# A nanobody against a SnoaL-like domain

The starting nanobody sat across the helices of a SnoaL-like domain-containing protein from Actinomycetes, with its third complementarity-determining region (CDR3) reaching a neighboring strand. All structures and effects on binding came from computation rather than experiment.

Target sequence: MSQQNIELVRGGYQSFANGDTESLMALFDEDIEWVQPGESAVSGTYRGKAELGEFLVALAAKEPTISPRRFLADGETVIVLSEATIGGETGHSAEVYTIRNGKTMRVQVYGDTAMMERQYGRKPVAATG

Starting nanobody: EVQLVESGGGLVQPGGSLRLSCAASGRTFRIIWEGWYRQAPGKGRELVAGIGPRIGGEGYADSVKGRFTISRDNAKNTLYLQMNSLRPEDTAVYYCAFFEVSPKGGEFRFIFYWGQGTLVTVSS

The predicted pose of the binder on its target:
């Protein structure tokens, strides 16, 4: 179970690296929720495959290099410990996948929000509520 | 070396139409998404339209929805932007862009290709 979930997540990275986005997107549930923390221009909660695609395009504009280093699992949870290099800066992250019935239901990122703000710019802070 | 060459810009009256073309040359391995951006004087570059059916389908900025249509001719390896009902606020330099992912030894790198731009001026 846990090793199968690791191989599912690892396979998603391989599909993406090969440009096989059809296979990659098939691994996500239709109601996938991707949470990118912090106050950068790419931070937020992306719901559904269409919004996830928009996030991917926004992320790509700074040409990050993504390096998944370790895959850990416990039950329905897979944690990927990753490095990202953007604009010559290297940051570290944990991407926490929730897997159910062979589909990714949610990804919560815990990452270097300061680096993301430096590289992608900061969202405007609301002046009034 | 990958090069993107835009064409089809020019001066047009409000309400007119233009079709922009973007031809890609050189080697690209895994194009995942392609689109058009524009940059008006004194403003940042903004996404106008994109096409990536497997990572979000066709998308348009609200300001151009219903007036602009993105399309691709695979036989000619050419991306198009059909711009109808043009308005003065559409005046900008228009850029095509592609992105791909290049795998390398357990990691992968996003690569974004930009054209040089083609000027569209909408004026009476």
């Amino acid at each position: 179970m846990s090793q199968q979930n690791i191989e599912l997540v690892r396979g998603g990275y391989q599909s993406f690296a090969n440009g096989d986005t059809e296979s990659l997107m098939a691994l996500f549930d239709e109601d996938i929720e991707w949470v990118q923390p912090g106050e950068s221009a790419v931070s937020g909660t992306y719901r559904g495959k269409a919004e996830l695609g928009e996030f991917l395009v926004a992320l790509a504009a700074k040409e990050p290099t993504i390096s998944p280093r370790r895959f850990l699992a416990d039950g329905e949870t897979v944690i990927v410990l990753s490095e990202a290099t953007i604009g010559g800066e290297t940051g570290h992250s944990a991407e926490v996948y929730t897997i159910r019935n062979g589909k990714t239901m949610r990804v919560q990122v815990y990452g270097d929000t300061a680096m993301m703000e430096r590289q992608y710019g900061r969202k405007p802070v609301a002046a009034t509520g | 070396e990958v090069q993107l060459v835009e064409s089809g810009g020019g001066l047009v009256q409000p309400g007119g139409s233009l079709r922009l073309s973007c031809a890609a040359s050189g080697r690209t391995f895994r194009i995942i998404w392609e689109g058009w951006y524009r940059q008006a004087p004194g403003k940042g570059r903004e996404l106008v339209a994109g096409i990536g059916p497997r990572i979000g389908g066709e998308g348009y900025a609200d300001s151009v929805k219903g007036r602009f249509t993105i399309s691709r001719d695979n036989a000619k390896n050419t991306l198009y932007l059909q711009m109808n009902s043009l308005r003065p606020e559409d005046t900008a330099v228009y850029y095509c862009a592609f992105f791909e992912v290049s795998p390398k030894g357990g990691e992968f790198r996003f690569i974004f290709y930009w054209g040089q731009g083609t000027l569209v001026t909408v004026s009476s």

Residues were numbered sequentially along each chain, not by an antibody scheme. CDR1 and CDR2 met near target Thr21, while CDR3 laid Phe99, Phe108, Phe110 and Phe112 on a largely nonpolar surface that included target Phe16, Leu56, Ala60 and Ile66. Each trial modified the best design so far, called the template.

## The helical face and neighboring strand

Trial 1 evaluated p.Arg30Leu in CDR1 with p.Ile55Ser in CDR2, and predicted binding was far weaker than the template's. Binder Arg30 had hydrogen-bonded to the backbone of target Asn18, and Ile55 had rested against target Thr21, Met25 and Leu56. The variant could not be placed reliably. Leucine's side chain cannot hydrogen-bond and serine offers little nonpolar surface, so either substitution could have contributed.

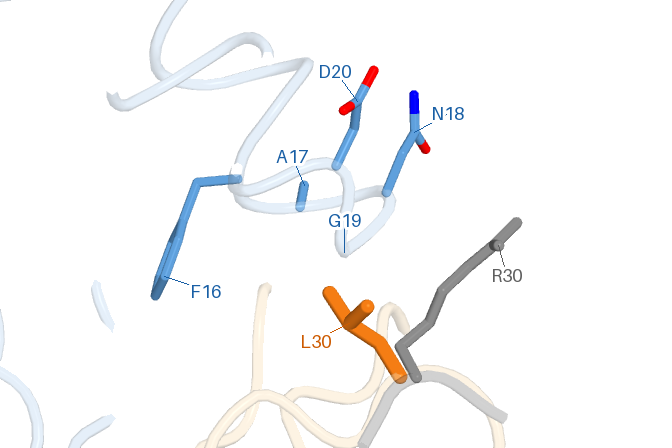
The p.Arg30Leu substitution, overlaid on the template's pose near target Asn18, with the old side chain gray, the new one orange and target residues blue. Throughout, dashed lines are the polar contacts of just the one model drawn; the text goes by what most predictions agree on, which may be fewer bonds.

In trial 2, p.Val101Ile with p.Phe110Asn greatly destabilized the modelled complex. Both CDR3 residues had touched target Phe16, and binder Phe110 had also contacted target Leu56, Ala60, Glu63, Pro64 and Ile66. No dependable pose emerged. A polar amide plausibly suited this nonpolar site poorly, although the two effects were not separated.

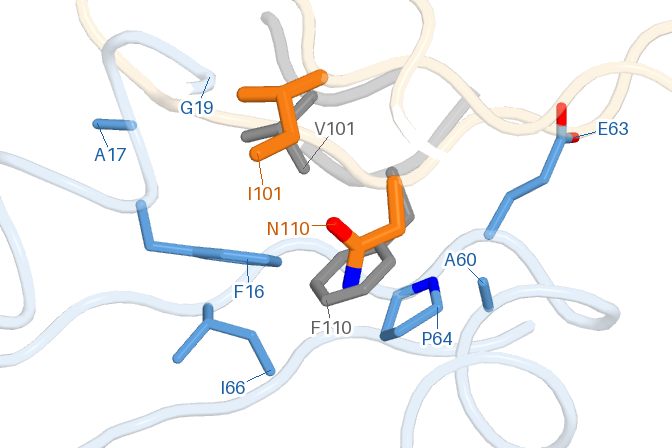
The p.Val101Ile and p.Phe110Asn substitutions, overlaid on the template's pose near target Phe16, Ala60 and Pro64.

With the template as baseline, p.Phe108Tyr with p.Phe110Ile sharply lowered predicted affinity in trial 3. Binder Phe108 had lain against target Tyr13, Ala17, Ile66 and Pro68, forming a backbone hydrogen bond with Ile66. The variant's placement was uncertain, and neither the added hydroxyl nor the lost ring could be singled out.

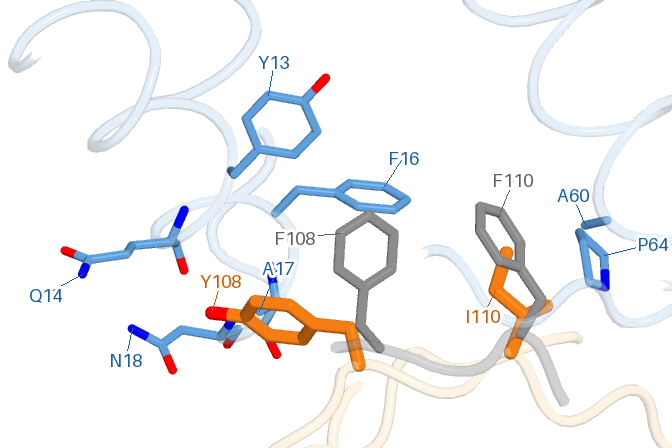
The p.Phe108Tyr and p.Phe110Ile substitutions, overlaid on the template's pose near target Tyr13, Phe16 and Ala60.

Calculations in trial 4 indicated that p.Gly52Leu with p.Pro53Ser favored complex formation. Neither CDR2 position had made steady contact before. Now binder Leu52 touched target Met25, and the Ser53 backbone hydrogen-bonded to target Thr21. Added nonpolar surface and release from proline's constraints may both have helped. The pair entered the template.

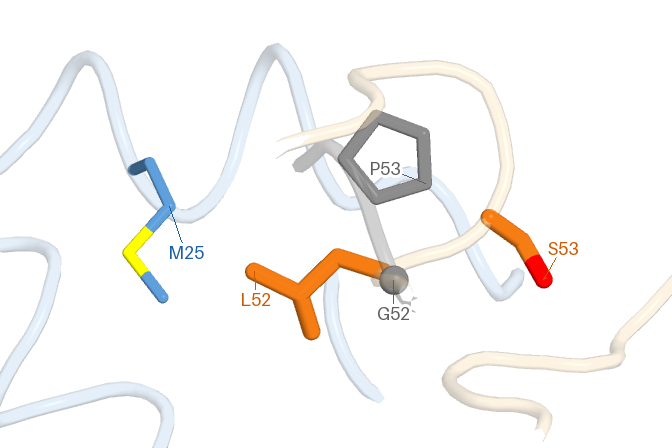
The p.Gly52Leu and p.Pro53Ser substitutions beside target Met25.

## Around target Ala60 and Thr21

In trial 5, p.Phe110Trp was predicted to make a far poorer binder. The phenyl ring had fitted among target Phe16, Ala60, Glu63, Pro64 and Ile66, whereas the variant found no convincing pose. Tryptophan is aromatic but larger, suggesting that shape mattered here.

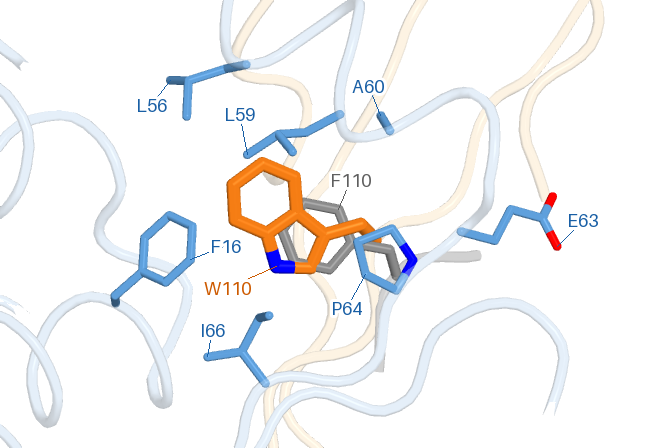
The p.Phe110Trp substitution among target Phe16, Ala60, Pro64 and Ile66.

Trial 6, p.Phe112Ala, fell far short of the template in computed binding. In CDR3, Phe112 had covered target Ala60, Ala61 and Glu63, with a backbone hydrogen bond to Glu63. Alanine retained only packing against Glu63, and some CDR1 and CDR2 contacts disappeared. A methyl group was probably too small for this patch.

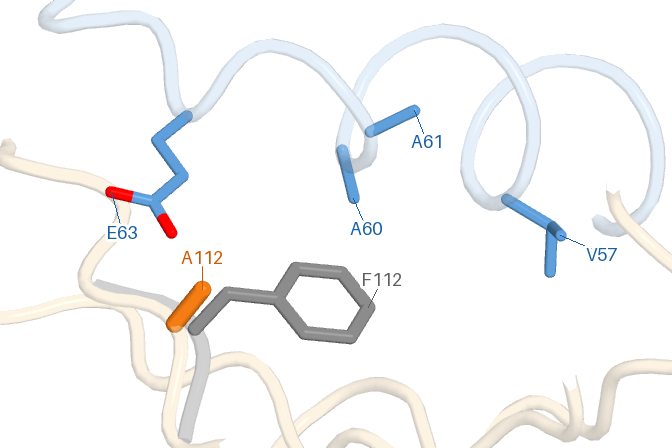
The p.Phe112Ala substitution beside target Ala60, Ala61 and Glu63.

Trial 7 evaluated p.Arg54Leu in CDR2, and predicted binding was weaker. Arginine had only grazed target Gly19 and Thr21. Leucine settled against Thr21, but neighboring binder Ile55 lost target Thr21 and Glu22. Removing a positive charge near target Asp20 and Glu22 may also have been costly.

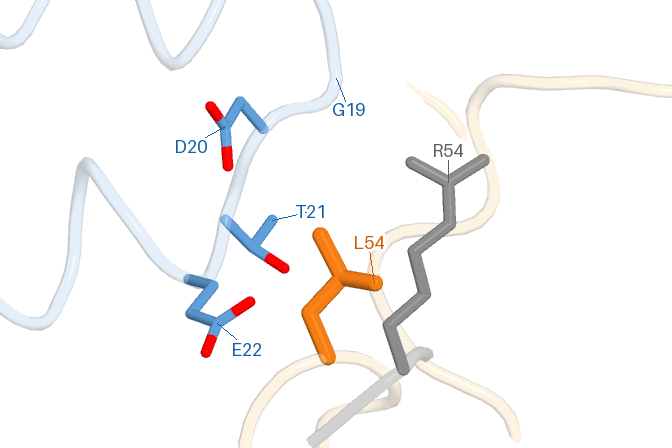
The p.Arg54Leu substitution beside target Gly19, Asp20, Thr21 and Glu22.

In trial 8, p.Phe99Tyr strongly destabilized the modelled complex. Binder Phe99 had rested on target Leu56, Val57 and Ala60, and the variant had no reliable placement. Those side chains cannot hydrogen-bond, so burying a hydroxyl among them was probably unfavorable.

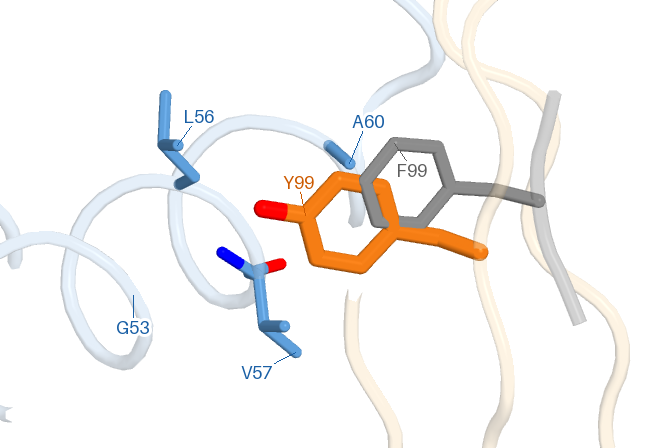
The p.Phe99Tyr substitution beside target Leu56, Val57 and Ala60.

## The helices bearing target Lys49 and Phe16

Relative to the template, p.Gly57Tyr raised predicted affinity in trial 9. This CDR2 glycine had made no lasting contact, whereas tyrosine reached target Lys49 and Ala50. Its ring probably extended the interface over alanine's methyl group and lysine's hydrocarbon stem. The substitution was carried forward.

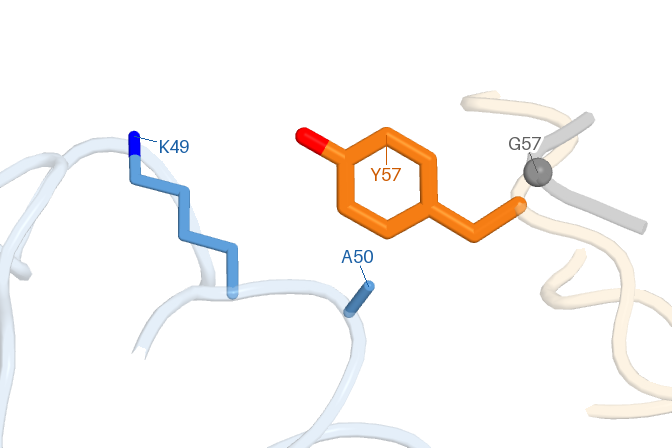
The p.Gly57Tyr substitution beside target Lys49 and Ala50.

Calculations in trial 10 indicated that p.Ile32Phe in CDR1 disfavored complex formation. Phenylalanine kept isoleucine's contacts with target Phe16 and Thr21 and added Gly19, Leu24 and Leu56. However, binder Arg54 lost its hydrogen bond to the target Gly19 backbone, and binder Phe110 lost target Leu56. The ring may have gained ground at its neighbors' expense.

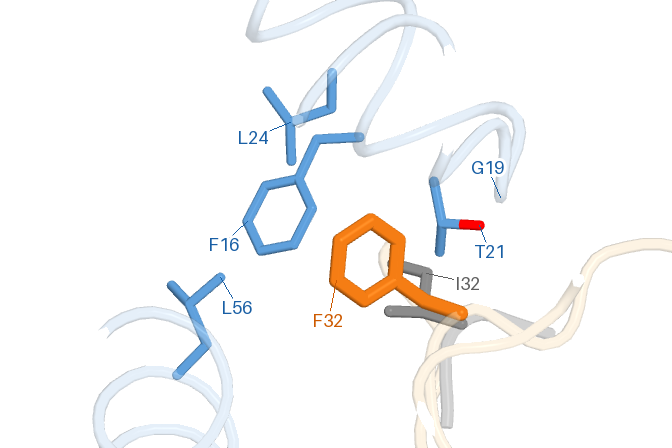
The p.Ile32Phe substitution among target Phe16, Thr21, Leu24 and Leu56.

In trial 11, p.Phe29Tyr was predicted to leave binding essentially unchanged. This CDR1 ring had skimmed target Asn18 and Gly19, and tyrosine skimmed only Asn18, consistent with a peripheral position. The template kept phenylalanine.

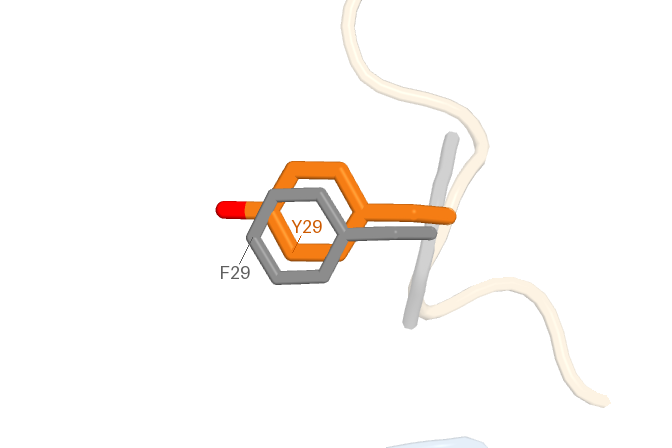
The p.Phe29Tyr substitution, with no target residue close enough to be drawn.

Trial 12, p.Ile32Phe with p.Arg54Gln, underperformed the template in computed binding. Binder Phe32 again reached target Leu24. Gln54 hydrogen-bonded to the backbones of target Gly19 and Glu22 but, being neutral, lost arginine's salt bridge to target Asp20. Its new contacts did not rescue the Phe32 design.

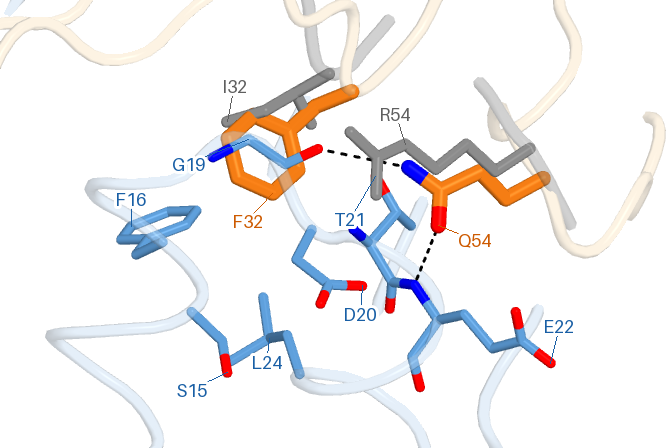
The p.Ile32Phe and p.Arg54Gln substitutions near target Gly19, Asp20, Glu22 and Leu24.

Trial 13 evaluated p.Val101Phe, and predicted binding was much weaker. Valine had touched target Phe16, but the variant yielded no trustworthy pose. The space beside that helix was possibly too tight for a phenyl ring.

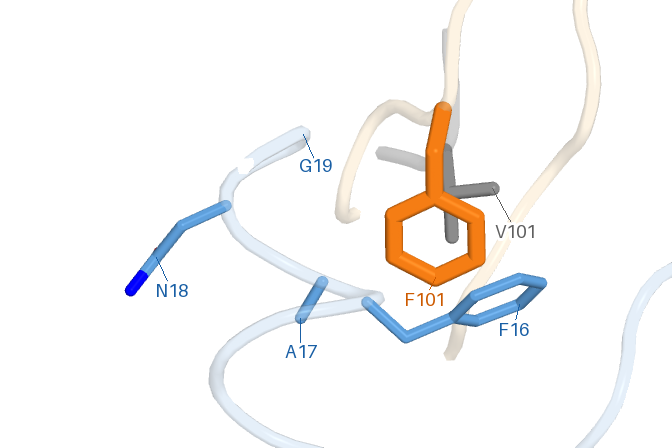
The p.Val101Phe substitution beside target Phe16 and Ala17.

In trial 14, p.Ile32Phe with p.Trp33Val greatly destabilized the modelled complex. Binder Phe32 made the same contacts as in trial 10, and Val33, like tryptophan, touched target Val57. Although contacts appeared elsewhere, binder Arg54 lost its salt bridge and Phe99 lost target Leu56. Because p.Ile32Phe alone had cost less, tryptophan's bulk probably helped support the interface, at least alongside Phe32.

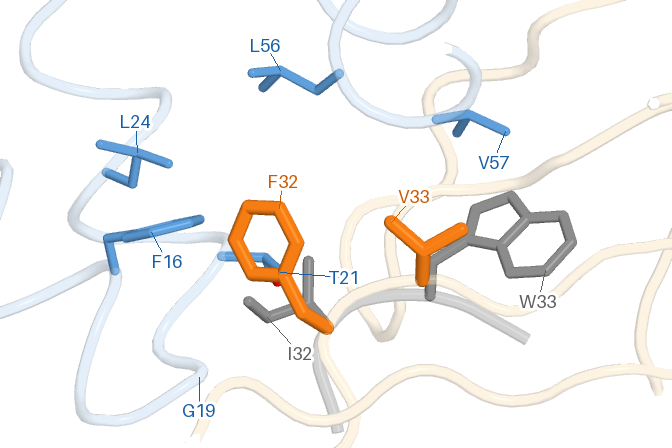
The p.Ile32Phe and p.Trp33Val substitutions near target Phe16, Leu56 and Val57.

## Target Asn18 and the strand edge

With the template as baseline, p.Arg30Asn with p.Glu107Thr kept predicted affinity about level in trial 15. Binder Asn30 retained arginine's contact with target Asn18, while CDR3 position 107 exchanged target Thr65 for Ser67. Both positions seemed to accept smaller, neutral polar residues. The template was retained.

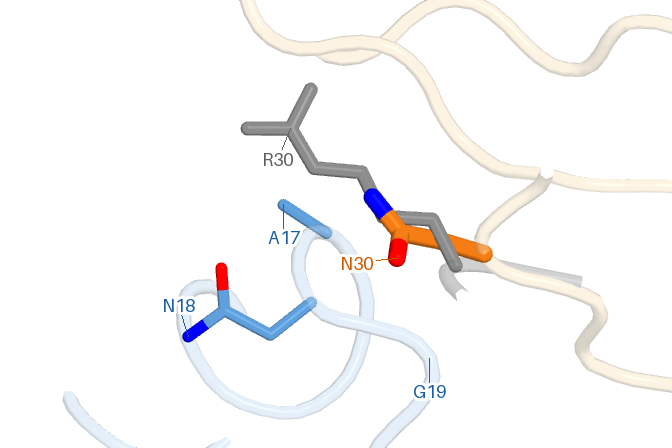
The p.Arg30Asn substitution beside target Ala17, Asn18 and Gly19.

Calculations in trial 16 indicated that p.Arg30Asn with p.Phe108Tyr was roughly neutral toward complex formation. Binder Asn30 again touched target Asn18. Tyr108 preserved the contacts with target Tyr13, Ala17 and Pro68 and the backbone bond to Ile66. Neither substitution was kept, but this tolerance pointed to p.Phe110Ile as the likelier cause of the loss in trial 3.

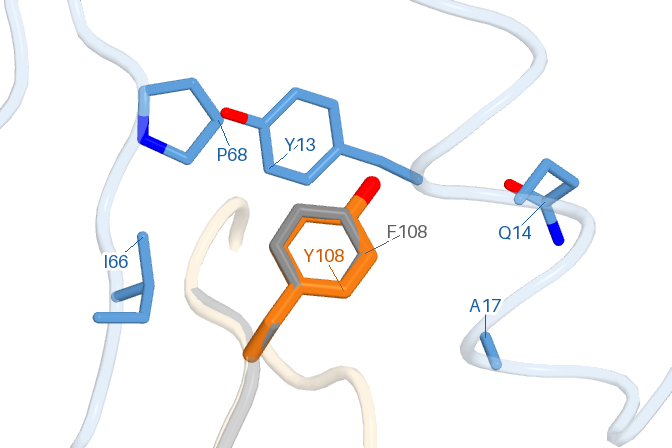
The p.Phe108Tyr substitution among target Tyr13, Ala17, Ile66 and Pro68.

In trial 17, p.Phe110Leu was predicted to make a poorer binder. Leucine kept target Phe16, Ala60 and Pro64, including the backbone bond to Pro64, but no longer reached Leu56, Glu63 or Ile66. It apparently supplied suitable chemistry without filling the site.

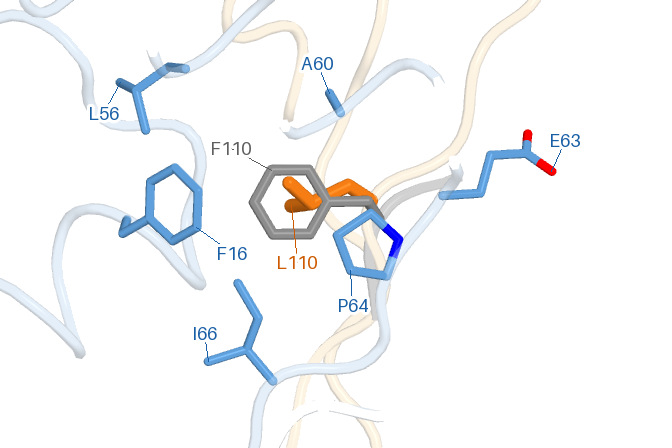
The p.Phe110Leu substitution among target Phe16, Leu56, Ala60, Pro64 and Ile66.

## The whole interface

The best design came from trial 9 and carried p.Gly52Leu, p.Pro53Ser and p.Gly57Tyr. Its predicted binding was far better than the starting nanobody's.

Final nanobody: EVQLVESGGGLVQPGGSLRLSCAASGRTFRIIWEGWYRQAPGKGRELVAGILSRIGYEGYADSVKGRFTISRDNAKNTLYLQMNSLRPEDTAVYYCAFFEVSPKGGEFRFIFYWGQGTLVTVSS

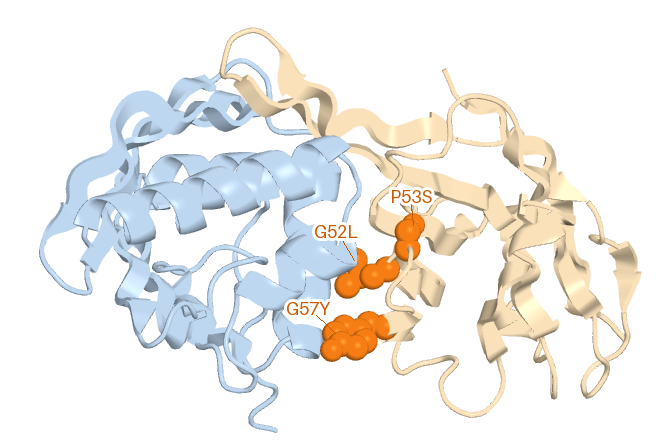
The final complex, with the target pale blue, the binder pale orange and side chains that differ from the start as orange spheres.

The predictions favored a closely fitted nonpolar core, with phenylalanine at binder positions 99, 110 and 112 around target Ala60, compact Ile32 and Val101 against target Phe16, and probably bulky Trp33 on target Val57. Binder position 108 accepted phenylalanine or tyrosine, and positions 29, 30 and 107 also allowed some variation.

The predicted gains came from CDR2 positions that had lacked steady contacts: Tyr57, and Leu52 with Ser53 as a pair, although Leu52's contact did not persist in the final model. The calculations also preferred a positive Arg54 near target Asp20. They argued against enlarging binder positions 32 or 101, adding a hydroxyl at 99, trimming 112 to alanine, or replacing Phe110 with a larger, smaller or polar side chain.